The target is an ExeA-like protein from Pseudomonadota, possibly a single domain of it.

Target sequence: MTGEKPVSAELVESVLSRQLDDLEPTLTRHGYRIKDLVEQFDARPTEIKALFSHALDPVRAAELRDKMLAAGLPI

The binder is an antibody Fv with this starting sequence: VH: QVQLQESGAGLVKPSETLSLTCGVAGGSISGAFWSWIRQPPGKGLEWIGEILASGSAFYNPSLKSRVTISVDTSKSQFSLKLSSVTAADTAVYYCARISLEGDNDDALDYWGQGTLVTVSS VL: DIQMTQSPSILSASVGDRVTITCRASQSGVIEIAWYQQKPGKAPTLVIYDATTLQSGVPSRFSGTESGTEFTLTISSLQPDDFATYYCQQEDATMETFGQGTKLEIK

The site spans helical stretches carrying K35, V38, E39, P45, T46, E47, K49 and A50, and a loop carrying D42, A43 and R44. Binder residues are marked VH or VL and numbered sequentially along each chain; unmarked residues are the target's. Every structure and outcome here is computed, and binding has not been measured.

## Variant 1

What does VL E32W do to the starting design? It is predicted to bind worse. The CDR-L1 glutamate rests against T46 and forms a salt bridge with K49. The variant cannot be placed reliably, but a bulky, neutral tryptophan probably suits the lysine less well.

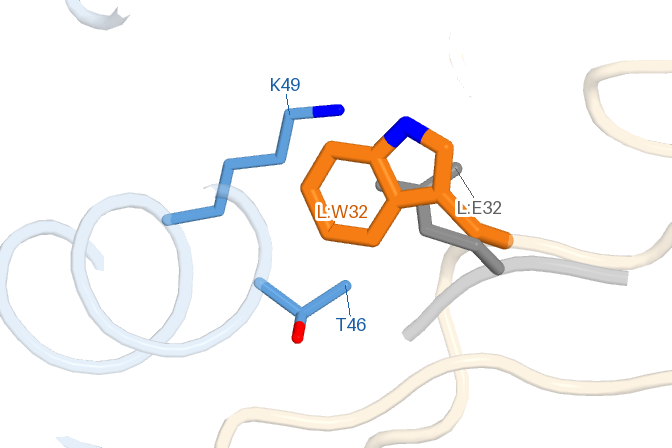
VL E32W is overlaid on the earlier pose near T46 and K49, with the old side chain gray, the new one orange and target residues blue. Only one of the repeated predictions is pictured each time, with dashes for its possible hydrogen bonds; the text follows the consensus of the predictions, so the two can differ.

## Variant 2

How does VH S56W fare? Predicted binding is about the same, so the start remains the current lead. In CDR-H2, serine touches and hydrogen-bonds to D42. Tryptophan also touches it and bonds to its backbone, apparently an even trade.

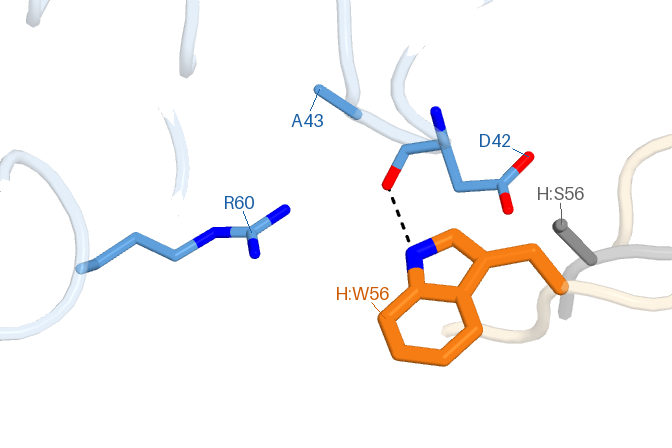
VH S56W is shown with D42, A43 and R60.

## Variant 3

What follows from VH F58N? The variant is predicted to bind worse and has no dependable pose. The CDR-H2 phenylalanine lies against A43 and R44, a surface that a small, polar asparagine probably cannot cover.

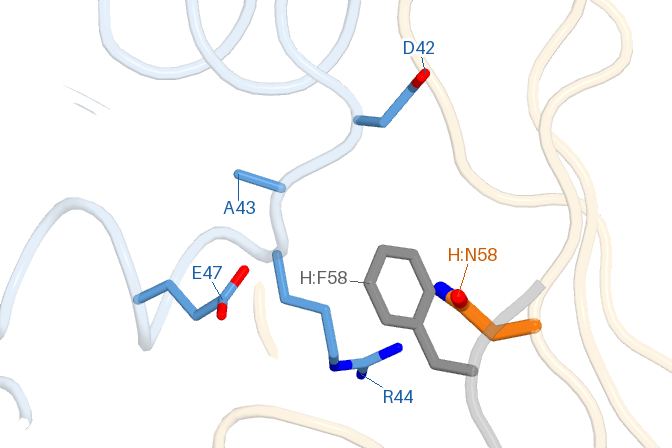
VH F58N appears with D42, A43, R44 and E47.

## Variant 4

What is the effect of VH E50F? Worse binding is predicted. This CDR-H2 glutamate pairs with R44. No trustworthy pose emerges, but phenylalanine has no charge to offer the arginine, which may explain the loss.

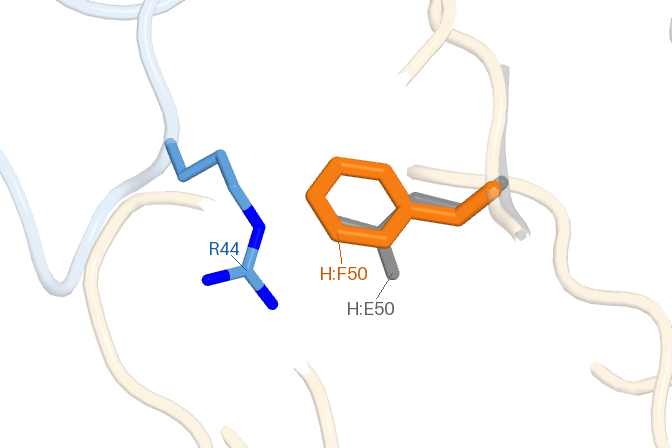
VH E50F is laid onto the earlier pose beside R44.

## Variant 5

How do VH E50N and VL E91D fare together? The pair is predicted to bind worse. Both glutamates form salt bridges with R44, and VL E91, in CDR-L3, also touches T46. One substitution removes a charge and the other shortens its reach, but with the pose uncertain and both changed at once, neither can be blamed alone.

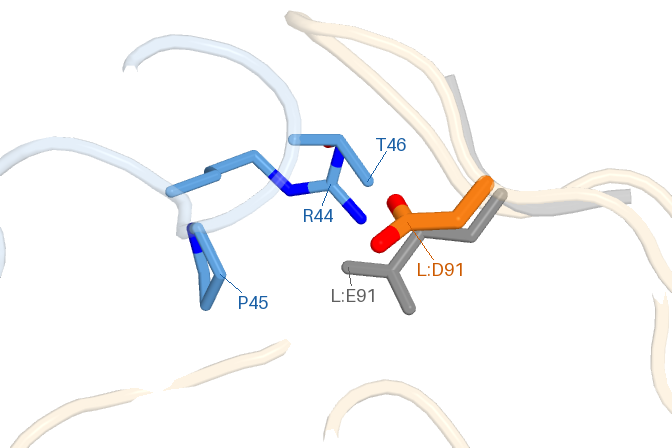
VL E91D is overlaid on the earlier pose with R44, P45 and T46.

## Variant 6

What happens with VL I31T? The Fv is predicted to bind worse. Threonine makes this CDR-L1 position smaller and more polar. The isoleucine has no steady target contact and the variant no reliable pose, so contacts do not explain the result.

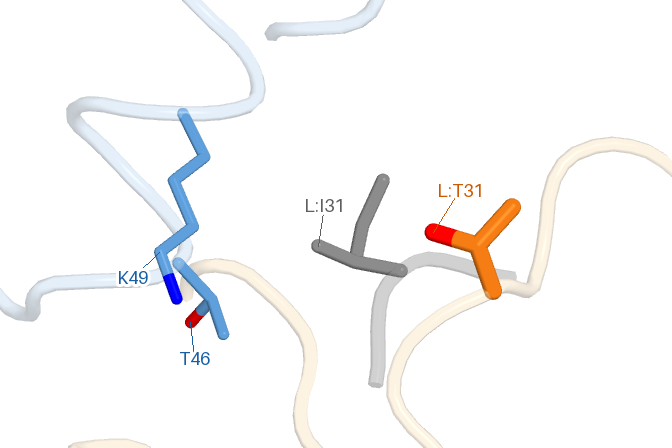
VL I31T is set on the earlier pose near T46 and K49.

## Variant 7

How does VH G31H compare? It is predicted to bind better and becomes the current lead. In CDR-H1, glycine hydrogen-bonds to E39 through its backbone, whereas histidine adds a side chain that bonds to E39 and rests against it. In this background, that may outweigh the lost packing of VH E101 against K35.

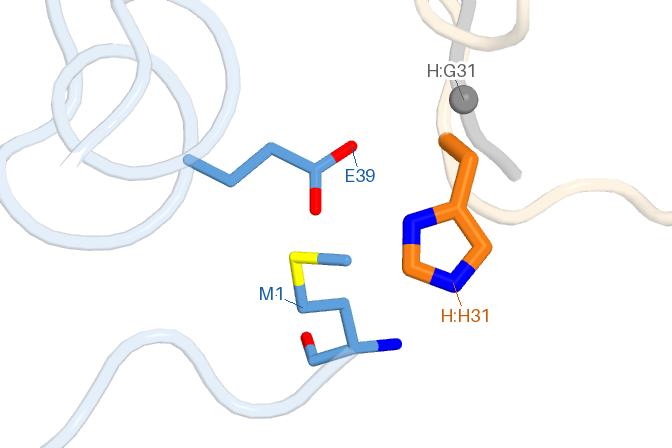
VH G31H is shown with M1 and E39.

## Variant 8

What comes of combining VH G102Q and VL A93L? The combination is predicted to bind far worse, with no credible pose. The CDR-H3 glycine and CDR-L3 alanine make backbone hydrogen bonds to K35 and R44 respectively, and the alanine touches E47. Larger side chains may crowd these close approaches, though either substitution could be responsible.

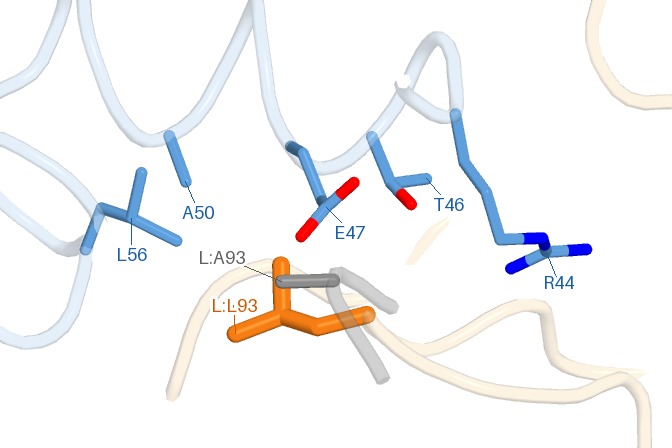
VL A93L appears with R44, T46, E47, A50 and L56.

## Variant 9

Where does VH L100V rank? It is predicted to bind worse. The CDR-H3 leucine covers V38 and E39, while valine meets K35 instead. VL E91 also loses its packing and salt bridge with R44, suggesting that a shorter side chain here can unsettle the other chain's contacts.

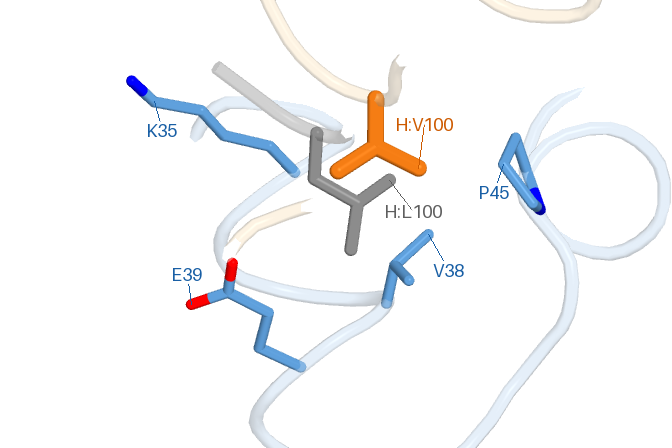
VH L100V is drawn with K35, V38, E39 and P45.

## Variant 10

What does VH S54N do? Predicted binding is far worse. The CDR-H2 serine hydrogen-bonds to D42. Asparagine can donate hydrogen bonds too, so its size or geometry may be the problem, though there is no reliable pose to check.

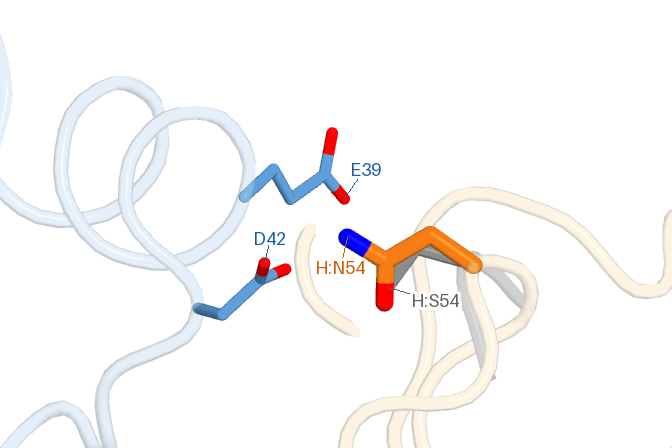
VH S54N is overlaid on the earlier pose near E39 and D42.

## Variant 11

How does VH D106T perform alongside VL E96M? The variant is predicted to bind better, and both substitutions are carried forward. In CDR-H3, an aspartate without steady contacts becomes a threonine that grazes P45, T46 and K49. In CDR-L3, methionine gives up a salt bridge and only brushes R44. These contacts do not explain the gain. Removing two acids may ease repulsion within an acidic binding surface, but neither substitution is tested alone.

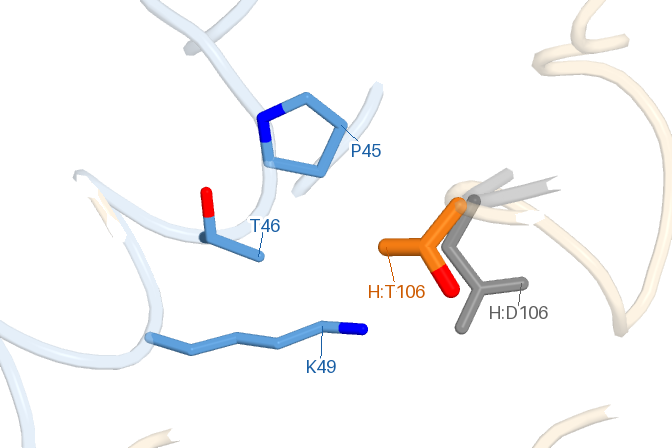
VH D106T is shown with P45, T46 and K49.

## Variant 12

What happens when VH H31G restores glycine? Predicted binding hardly changes, and the current lead keeps histidine. Side-chain contacts with E39 give way to a backbone hydrogen bond, and VL V30 leaves K49 and A50. In possible compensation, VH E101 gains packing and a salt bridge with K35, and VL I31 meets T46.

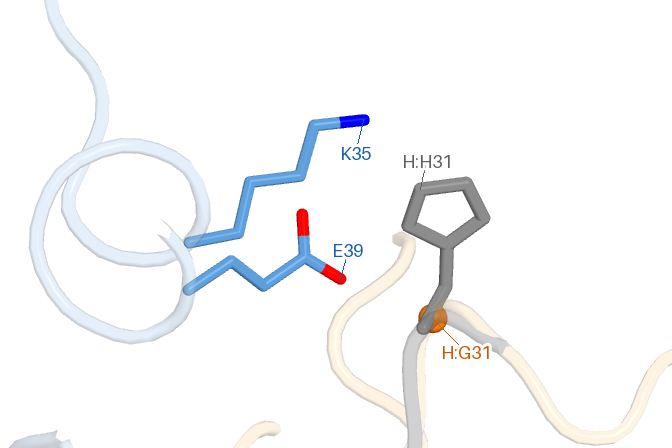
VH H31G appears with K35 and E39.

## Variant 13

How does VH F58L fare? It is predicted to bind far worse. Leucine still touches R44 but no longer A43, and VL A93 loses its backbone bond to R44. Hydrophobicity alone seems insufficient; the flat aromatic ring may help position the arginine for its other partners.

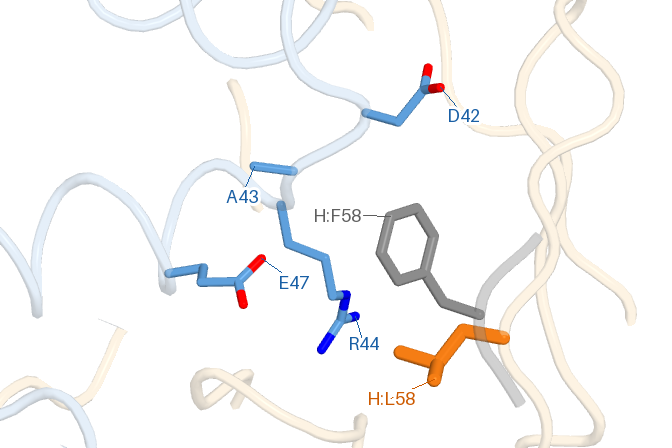
VH F58L is drawn with D42, A43, R44 and E47.

## Variant 14

What does VL E91D do on its own? This variant is predicted to bind better and takes over as the current lead. Aspartate stops packing against R44 but keeps the salt bridge, and adds a hydrogen bond to its contact with T46. VL I31 gains T46 and A50, and VL A93 gains T46, while VL V30 leaves K49 and A50 and VL D92 loses its backbone bond to R44. The shorter acid may seat VL more snugly at T46. Its earlier showing could reflect VH E50N or the different background.

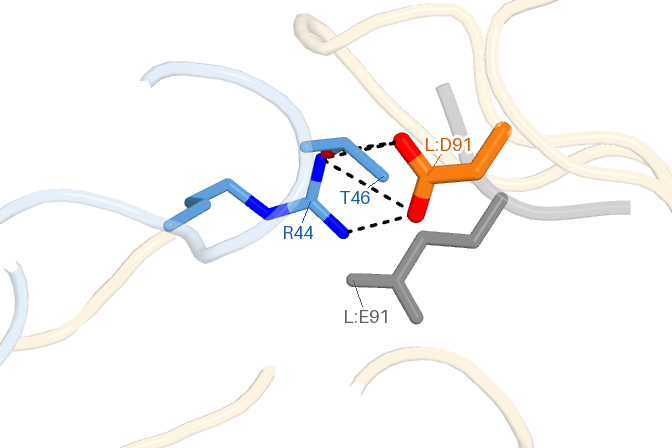
VL E91D is shown with R44 and T46.

## Variant 15

What follows from VH F33I? Far worse binding is predicted. The CDR-H1 phenylalanine spans V38, R44 and P45, whereas isoleucine touches T46 in a different binding pose. The broad ring probably helps set the Fv's orientation.

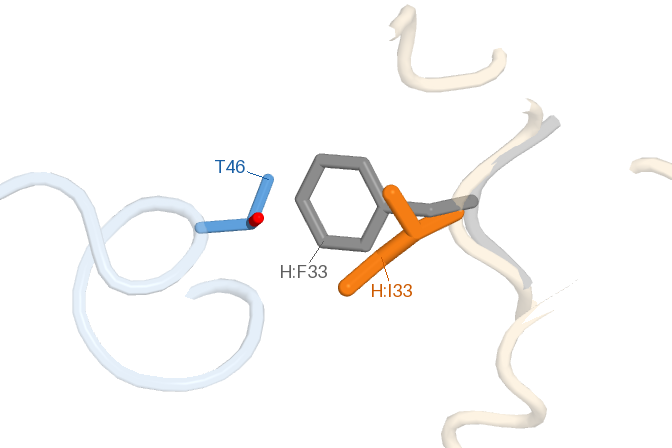
VH F33I appears near T46, with the old binder laid onto the new pose.

## Variant 16

How do VL E32P and VL M95S act together? The pair is predicted to bind far worse. Proline loses the T46 contact and K49 salt bridge, and serine in CDR-L3 loses methionine's faint touch on R44. The pose shifts, separating VH F33 from R44 and VL I31 from T46 and A50. Lost charge or a constrained backbone could contribute, but the substitutions are not separated.

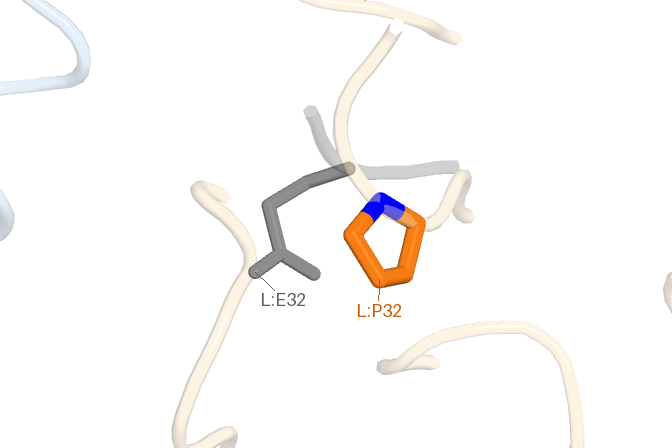
VL E32P is shown with the old binder on the new pose and no target residue near enough to draw.

## Variant 17

What does VH H31G do now that VL D91 is present? Predicted binding is essentially unchanged, so histidine stays. Its hydrogen bonds and packing with E39 dwindle to a glancing contact, perhaps offset by VH E101 settling against K35.

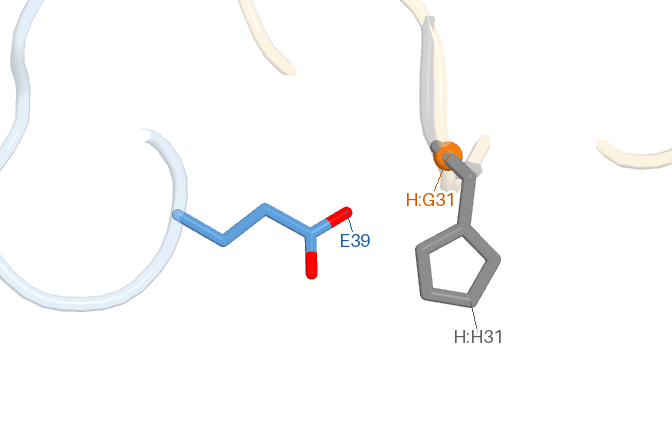
VH H31G is drawn with E39.

## Variant 18

What results from VH F58K with VL M95Q? The variant is predicted to bind worse. Lysine keeps contact with A43 and R44 and bonds to the D42 backbone. The glutamine and VL D92 gain backbone bonds to R44, and VL V30 reaches K49 and A50. However, VH F33 loses R44, and VL I31 loses T46 and A50. That packing may matter more than the added bonds, and lysine may repel R44, though neither substitution is isolated.

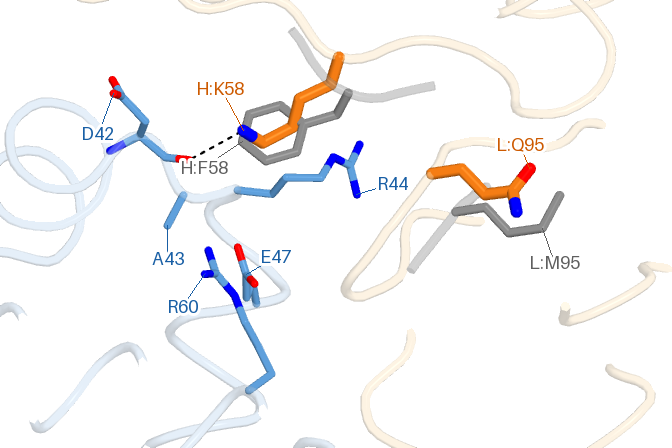
VH F58K and VL M95Q appear with D42, A43, R44, E47 and R60.

## What the target favors

The best design is variant 14, carrying VH G31H, VH D106T, VL E91D and VL E96M. It is predicted to bind far better than the start, with moderate confidence in its modelled interface.

Final sequence: VH: QVQLQESGAGLVKPSETLSLTCGVAGGSISHAFWSWIRQPPGKGLEWIGEILASGSAFYNPSLKSRVTISVDTSKSQFSLKLSSVTAADTAVYYCARISLEGDNDTALDYWGQGTLVTVSS VL: DIQMTQSPSILSASVGDRVTITCRASQSGVIEIAWYQQKPGKAPTLVIYDATTLQSGVPSRFSGTESGTEFTLTISSLQPDDFATYYCQQDDATMMTFGQGTKLEIK

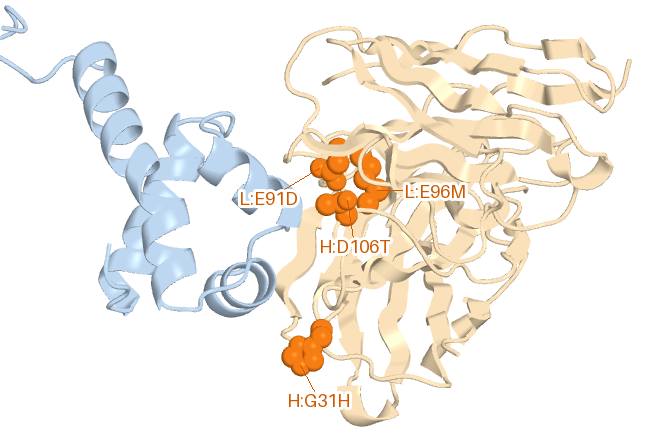
The final complex shows the target in pale blue and the binder in pale orange, with side chains that differ from the start as orange spheres.

The predictions favor surrounding R44 with aromatic rings, VH F33 and VH F58, and acids, VH E50 and the short VL D91, which also bonds to T46. Around this core, VL E32 and VH D105 pair with K49, VH L52 and VH L100 cover V38, and VL I31 lies across T46, K49 and A50. Not every acid is needed, since VH D106 and VL E96 are better replaced as a pair.

VH position 56 accepts serine or tryptophan, and in the later leads VH position 31 accepts histidine or glycine. Elsewhere, the predictions favor keeping serine at VH 54 and, less certainly, small residues at VH 102 and VL 93. They argue against replacing either core aromatic ring, shortening VH L100 or VL I31, and exchanging VH E50 or VL E32 for a bulky neutral side chain.